The target is a STAS domain-containing protein from Bdellovibrio, and the sequence used here may be just one domain of it. Its binding site combines a beta-sheet surface, a neighbouring helix and loops that include the N-terminal tail. The binder is a 93-residue minibinder.

Target sequence: MEKIKKPISRSSTLEDQKSFQYSFNQKNKMLVVSFSGEINTPVLPALEACRQELLAKREVSCVVLYFQDVETISADAIPWLAQVQREIRLKPAEIRLCSLRENLRERLVRMGVIRGLEVADDLKSALLSFSRAS

Starting binder: GEEEEEEKERILERFSILGFVLLIEYYQAKRNGKMSEEDARKIKEEFKRLIDLAKFLKRHKLSRERFESIVAIFERMLEEAEKELEEAEEAEQ

All the structures and outcomes below are computed from models of the two proteins together, not measured. Every substitution is in the binder, and every mutant is made from the running best and compared with it.

The starting design is the first running best. What happens with V21P and I24V, both in its first helix?

Prediction: Predicted affinity decreases sharply. P21 keeps valine's contacts with target L123 and K124 and adds L127, while V24 meets the same target residues as isoleucine: N25, V32, Y66 and L123. These contacts hardly explain the loss. Proline lacks the backbone NH that a helix needs, so it may strain this one.

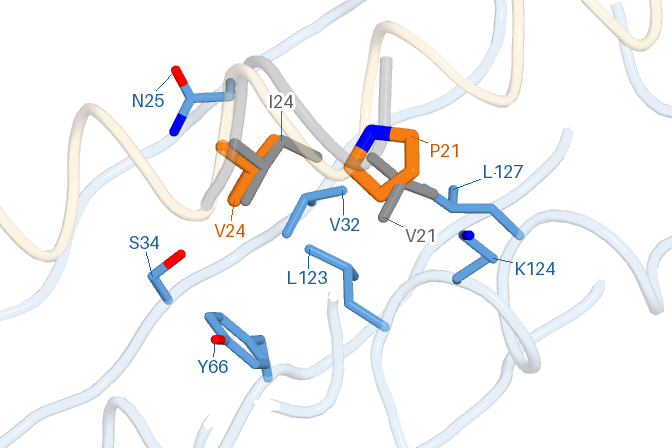
V21P and I24V near target V32, Y66, L123 and K124, with the old binder laid onto the new pose, old side chains gray, new ones orange and target residues blue. These views use one predicted model apiece and draw its polar contacts as dashes; only those that persist from model to model count as bonds in the text.

How does the starting design fare with S16L and F20G?

Prediction: The modelled interface deteriorates severely, and the mutant cannot be placed reliably. Binder S16 had hydrogen-bonded to target E2 and K27, and F20 had rested against target N25, Q26, K27, V32 and L127. A leucine side chain cannot hydrogen-bond and glycine removes the ring entirely, so either could contribute.

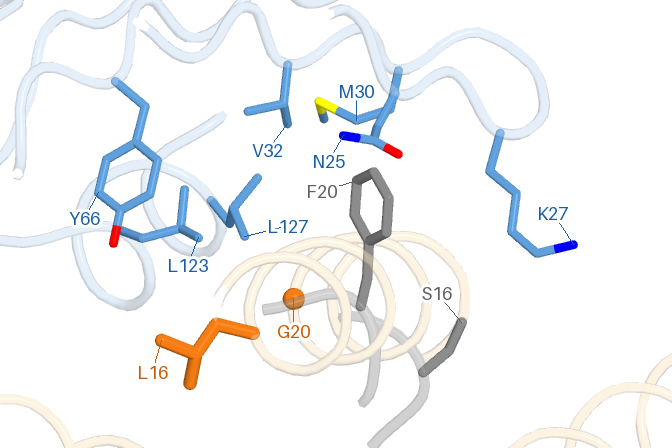
F20G and S16L with target N25, K27, V32 and L127.

What follows from Q28N and R31G, near the end of the first helix?

Prediction: Predicted affinity increases, and this mutant becomes the running best. Binder Q28 had hydrogen-bonded to target D69 and the backbone of F35. In a shifted pose, the shorter N28 bonds to target S23 and S34 instead. G31 gives up arginine's bonds to target S9 and S23 and only grazes Q21. Shorter side chains may let the helix settle more comfortably against the sheet, though neither substitution can take the credit alone.

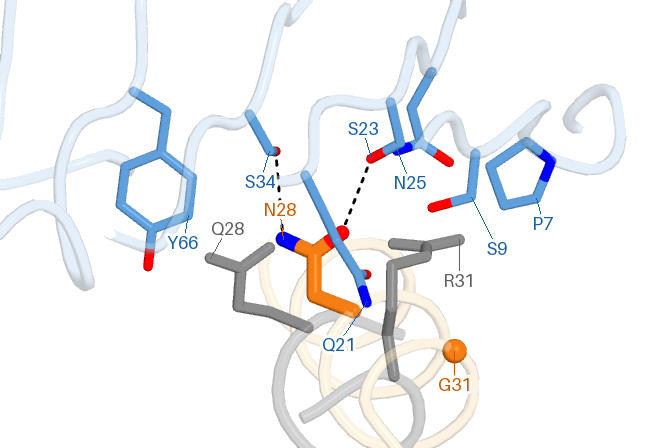
Q28N and R31G with target S9, Q21, S23 and S34.

With N28 and G31 carried forward, what do G31N and N32R do?

Prediction: Predicted affinity is lower. The pose moves, and N31 brushes target P7 and Q21. R32 replaces asparagine's faint contacts with a salt bridge to target D69, and binder E25 gains a hydrogen bond to target Y66. These apparent gains leave the decline unexplained.

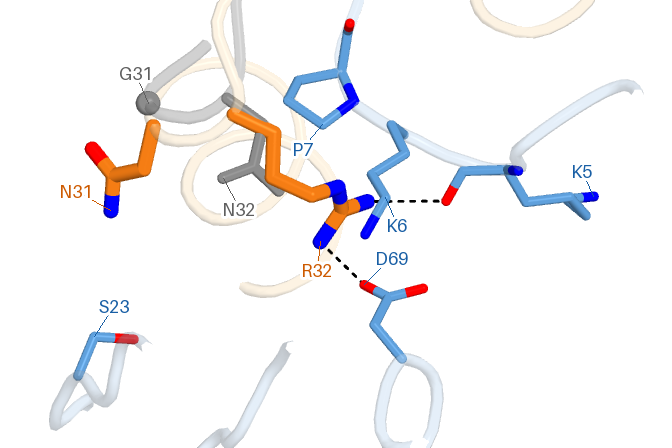
N32R and G31N near target P7 and D69, with the old binder laid onto the new pose.

Suppose the running best receives two aspartates, F20D and N32D. What results?

Prediction: There is a large decrease in predicted affinity. D20 forms a salt bridge with target K27 and touches M1, but loses the ring's contacts with N25, Q26, M30, V32 and L127. D32 has no lasting partner, and the shifted pose separates binder I24 from target Y66. A charge pair seems a poor exchange for broad nonpolar contact.

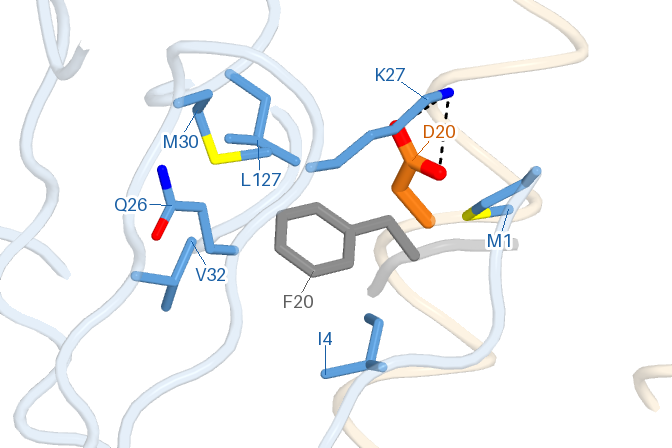
F20D with target M1, K27, V32 and L127.

What about two glutamines, E13Q and F20Q?

Prediction: The modelled interface deteriorates greatly. Of the ring's target partners, Q20 keeps only K27. Q13 loses glutamate's hydrogen bond to the backbone of target S134. Glutamine is uncharged but still polar, and probably cannot replace phenylalanine against target V32 and L127.

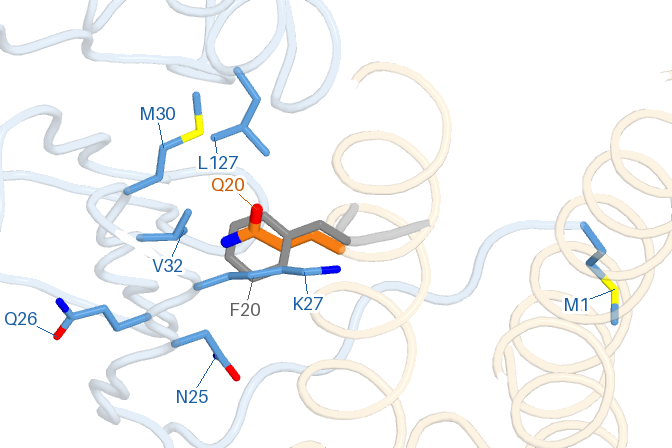
F20Q with target K27, M30, V32 and L127.

How do S16N and I24V compare with the running best?

Prediction: Predicted affinity decreases. Binder position 16 still hydrogen-bonds to target K27, now through a backbone contact, and V24 keeps isoleucine's partners. Valine is one carbon smaller and may fill the space less well, although the contacts do not show which substitution is responsible.

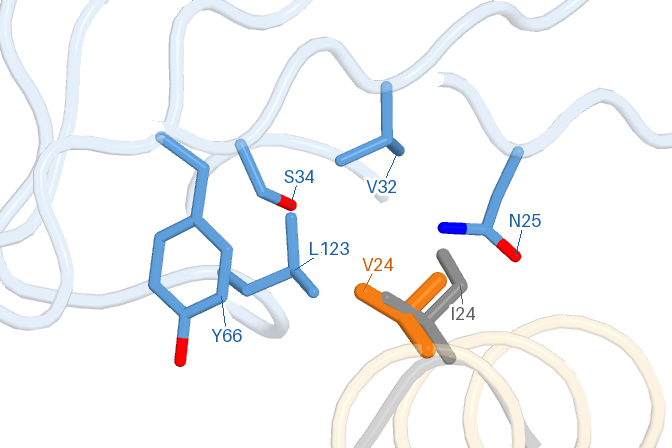
I24V with target N25, V32, Y66 and L123.

What comes of I24D in the first helix together with A54I in the second?

Prediction: Predicted affinity is far lower, and no dependable pose emerges. Binder A54 had no persistent contact with the target, whereas I24 lay against target V32, Y66 and L123. Burying a carboxylate among those side chains would be costly, making I24D the likelier cause.

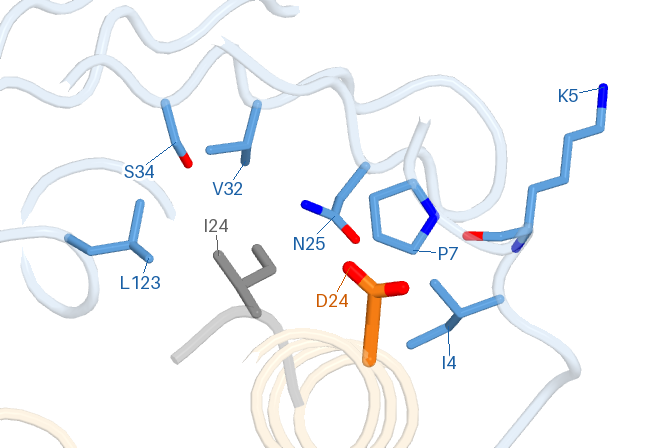
I24D near target N25, V32 and L123, with the mutant laid onto the earlier design's pose.

What is the effect of I17E and L23I?

Prediction: The modelled interface deteriorates badly, leaving the binder's position uncertain. Binder I17 had nestled against L127 and L128 on the target's helix, while L23 has no regular partner in the running best. The simplest inference is that glutamate's charge does not suit that pair of leucines.

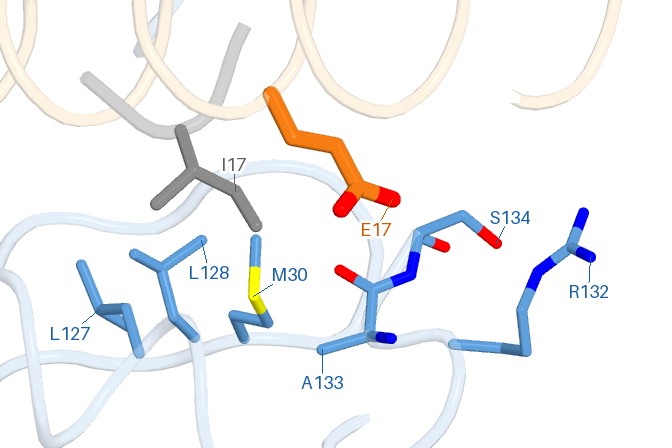
I17E near target L127 and L128, with the mutant laid onto the earlier design's pose.

Where does pairing G31N with I51L, in the second helix, lead?

Prediction: Predicted affinity is essentially unchanged, so the running best stays. N31 reaches target S9, L51 touches target M1 as isoleucine did, and binder E25 again bonds to target Y66. Asparagine appears acceptable at 31, which points to N32R as the source of the earlier loss with G31N.

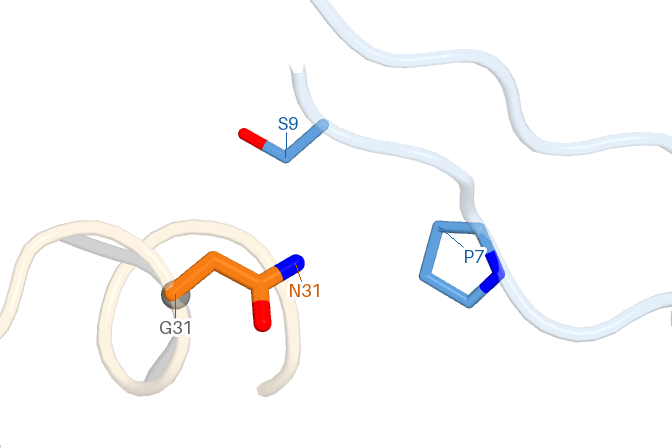
G31N with target P7 and S9.

How does the binder respond to I24F and N32G?

Prediction: A steep decrease in predicted affinity follows. F24 touches the same target residues as isoleucine, but binder F20 loses target Q26 and binder N28 loses its bond to target S34. G32 drops contacts that were already faint. The larger ring may disturb the neighbouring fit, and glycine may also loosen the helix.

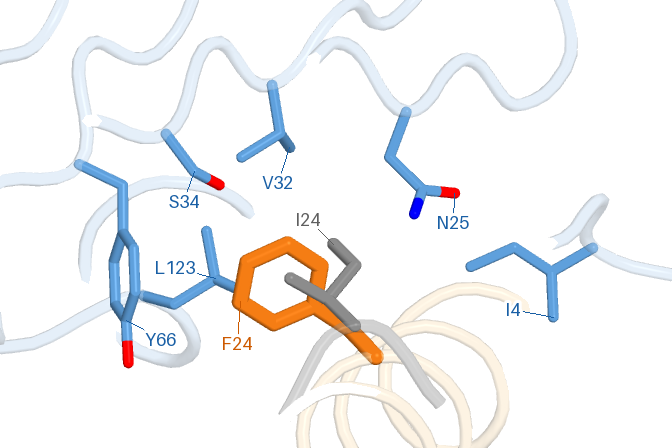
I24F with target V32, S34, Y66 and L123.

What changes with E13L and R14K, earlier in the first helix?

Prediction: The modelled interface is about as good as before, and the mutant is not kept. L13 loses the bond to the backbone of target S134, and K14 loses arginine's slight contact with target L128. Both contacts seem dispensable, which strengthens the case against F20Q in the E13Q, F20Q mutant.

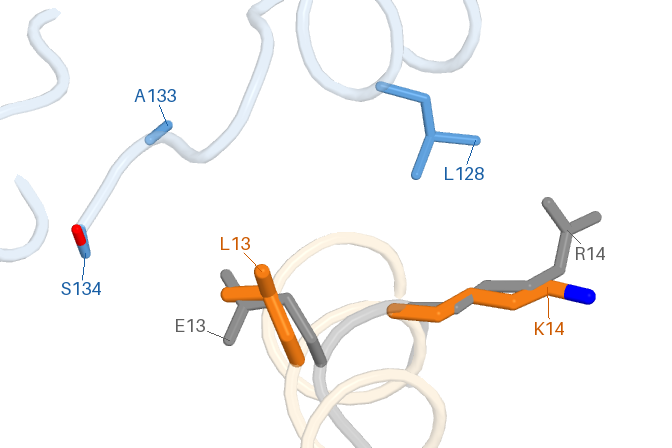
E13L and R14K with target L128 and S134.

What should be expected of R14N with I24L?

Prediction: Predicted affinity is much lower, with no trustworthy placement of the binder. Binder R14 only skimmed target L128, and lysine was tolerated there, so suspicion falls on I24L. Leucine matches isoleucine in size but branches farther from the backbone, suggesting that the space by target V32, Y66 and L123 selects for shape.

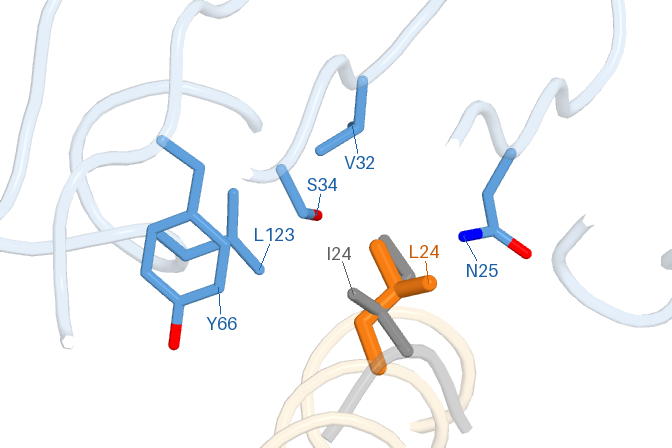
I24L with target N25, V32, Y66 and L123.

How do two tyrosines, S16Y and I24Y, perform?

Prediction: The modelled interface deteriorates drastically, and the pose is left in doubt. One tyrosine replaces the small serine bonded to target K27, and the other replaces the isoleucine against target V32 and L123. Either ring could crowd its site.

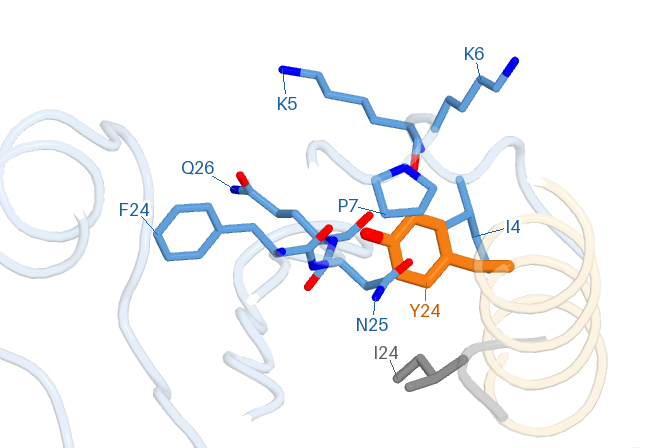
I24Y near target I4, P7 and N25, with the mutant laid onto the earlier design's pose.

What do L18H and L23Q bring about?

Prediction: The modelled interface improves, making this the new running best. H18 lies against target K124, as leucine did. Where L23 had no consistent partner, Q23 touches target M1 and I4 and hydrogen-bonds to the backbone of E2 and I4. Binder Y27 also gains contact with target I4 and K6, although binder K30 comes near the like charge of K6. An amide suits exposed backbone, so holding the target's tail is a plausible explanation, but H18 may contribute.

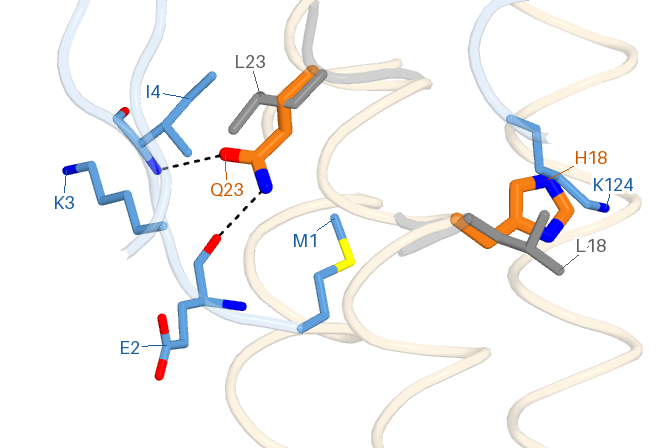
L23Q and L18H with target M1, E2, I4 and K124.

The running best now carries H18, Q23, N28 and G31. What happens on adding G19A and F20L?

Prediction: Predicted affinity decreases heavily, and the model finds no convincing pose. Binder G19 had been just within reach of target M1, while F20 spanned target I4, N25, Q26, K27, V32 and L127. Leucine is nonpolar but may lack the necessary breadth, and alanine's added methyl could also interfere.

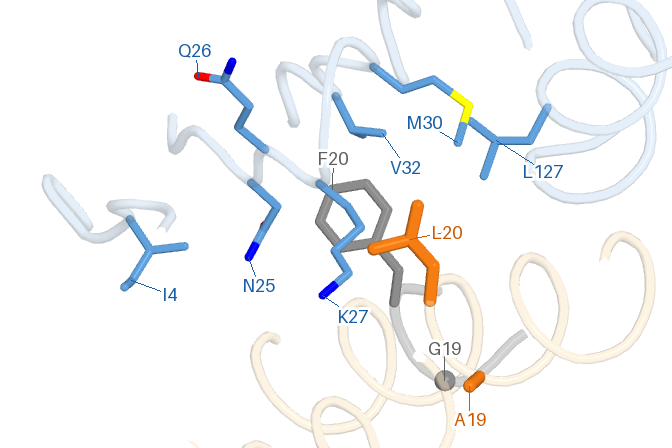
F20L and G19A with target I4, K27, V32 and L127.

What is the outcome of S16Y with Q23L?

Prediction: Predicted affinity is far lower. Y16 only grazes target K27, without serine's hydrogen bond. L23 loses glutamine's hold on the target's tail, and binder F20 and Y27 both lose target I4. This supports a role for Q23, although the tyrosine probably adds to the loss, since an earlier running best managed with L23.

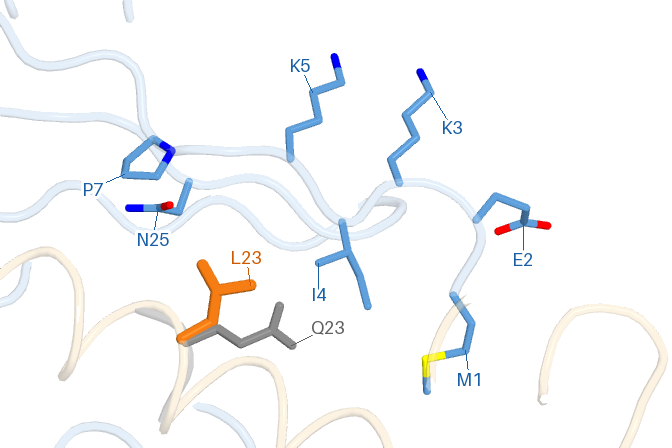
Q23L with target M1, E2 and I4.

How does the running best fare with F15L and N32W?

Prediction: The modelled interface deteriorates by a wide margin. Neither side chain at binder position 15 holds a target contact. W32 hydrogen-bonds to target Q21 and spreads over Y22, S34, F35, S36 and D69. However, the pose shifts: binder F20 loses target I4, and binder Q23 loses target M1 and its bond to E2. Tryptophan may gain its contacts at the tail's expense, or F15L may alter the binder's own packing.

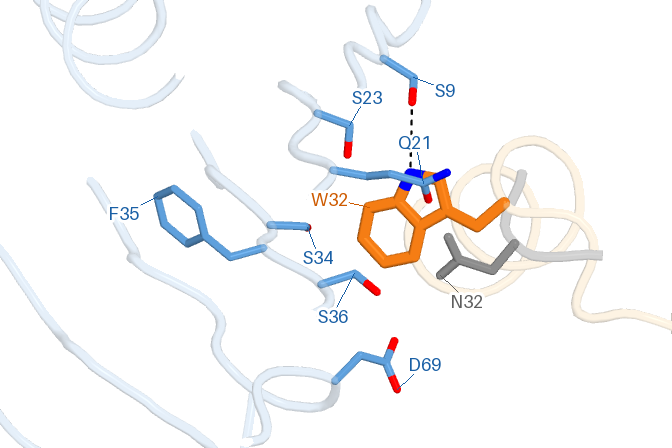
N32W with target Q21, S34, F35, S36 and D69.

The best design overall carries L18H, L23Q, Q28N and R31G. Its interface is modelled with confidence, and its predicted affinity is far higher than that of the starting design.

Final binder: GEEEEEEKERILERFSIHGFVLQIEYYNAKGNGKMSEEDARKIKEEFKRLIDLAKFLKRHKLSRERFESIVAIFERMLEEAEKELEEAEEAEQ

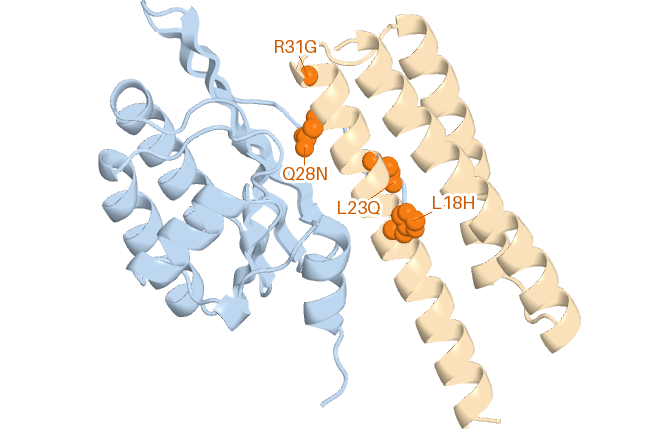
The whole final complex, with the target pale blue, the binder pale orange and the side chains that differ from the start as orange spheres.

The predictions favor a nonpolar stripe along the binder's first helix, though paired substitutions make each assignment an inference. Binder position 20 appears to need phenylalanine's broad ring against target K27, V32 and L127, and position 24 the size and branching of isoleucine against target V32, Y66 and L123. Every mutant that replaces either fares worse. Binder I17 and V21 continue the stripe along the target's helix.

Around this core, the predictions favor well-placed polar groups: a small serine at binder position 16 for target K27, glutamine at 23 for the backbone of the target's tail, and asparagine at 28 for target S34. Binder Y27 and the second helix also contact the tail. Binder positions 13, 14, 31 and 51 tolerate some change.

The results argue against charge or proline in the stripe, bulky rings at 16 and 24, and long or large side chains at 32. A new salt bridge or a wider contact patch does not by itself raise predicted affinity, especially when the binder shifts and loses its existing fit.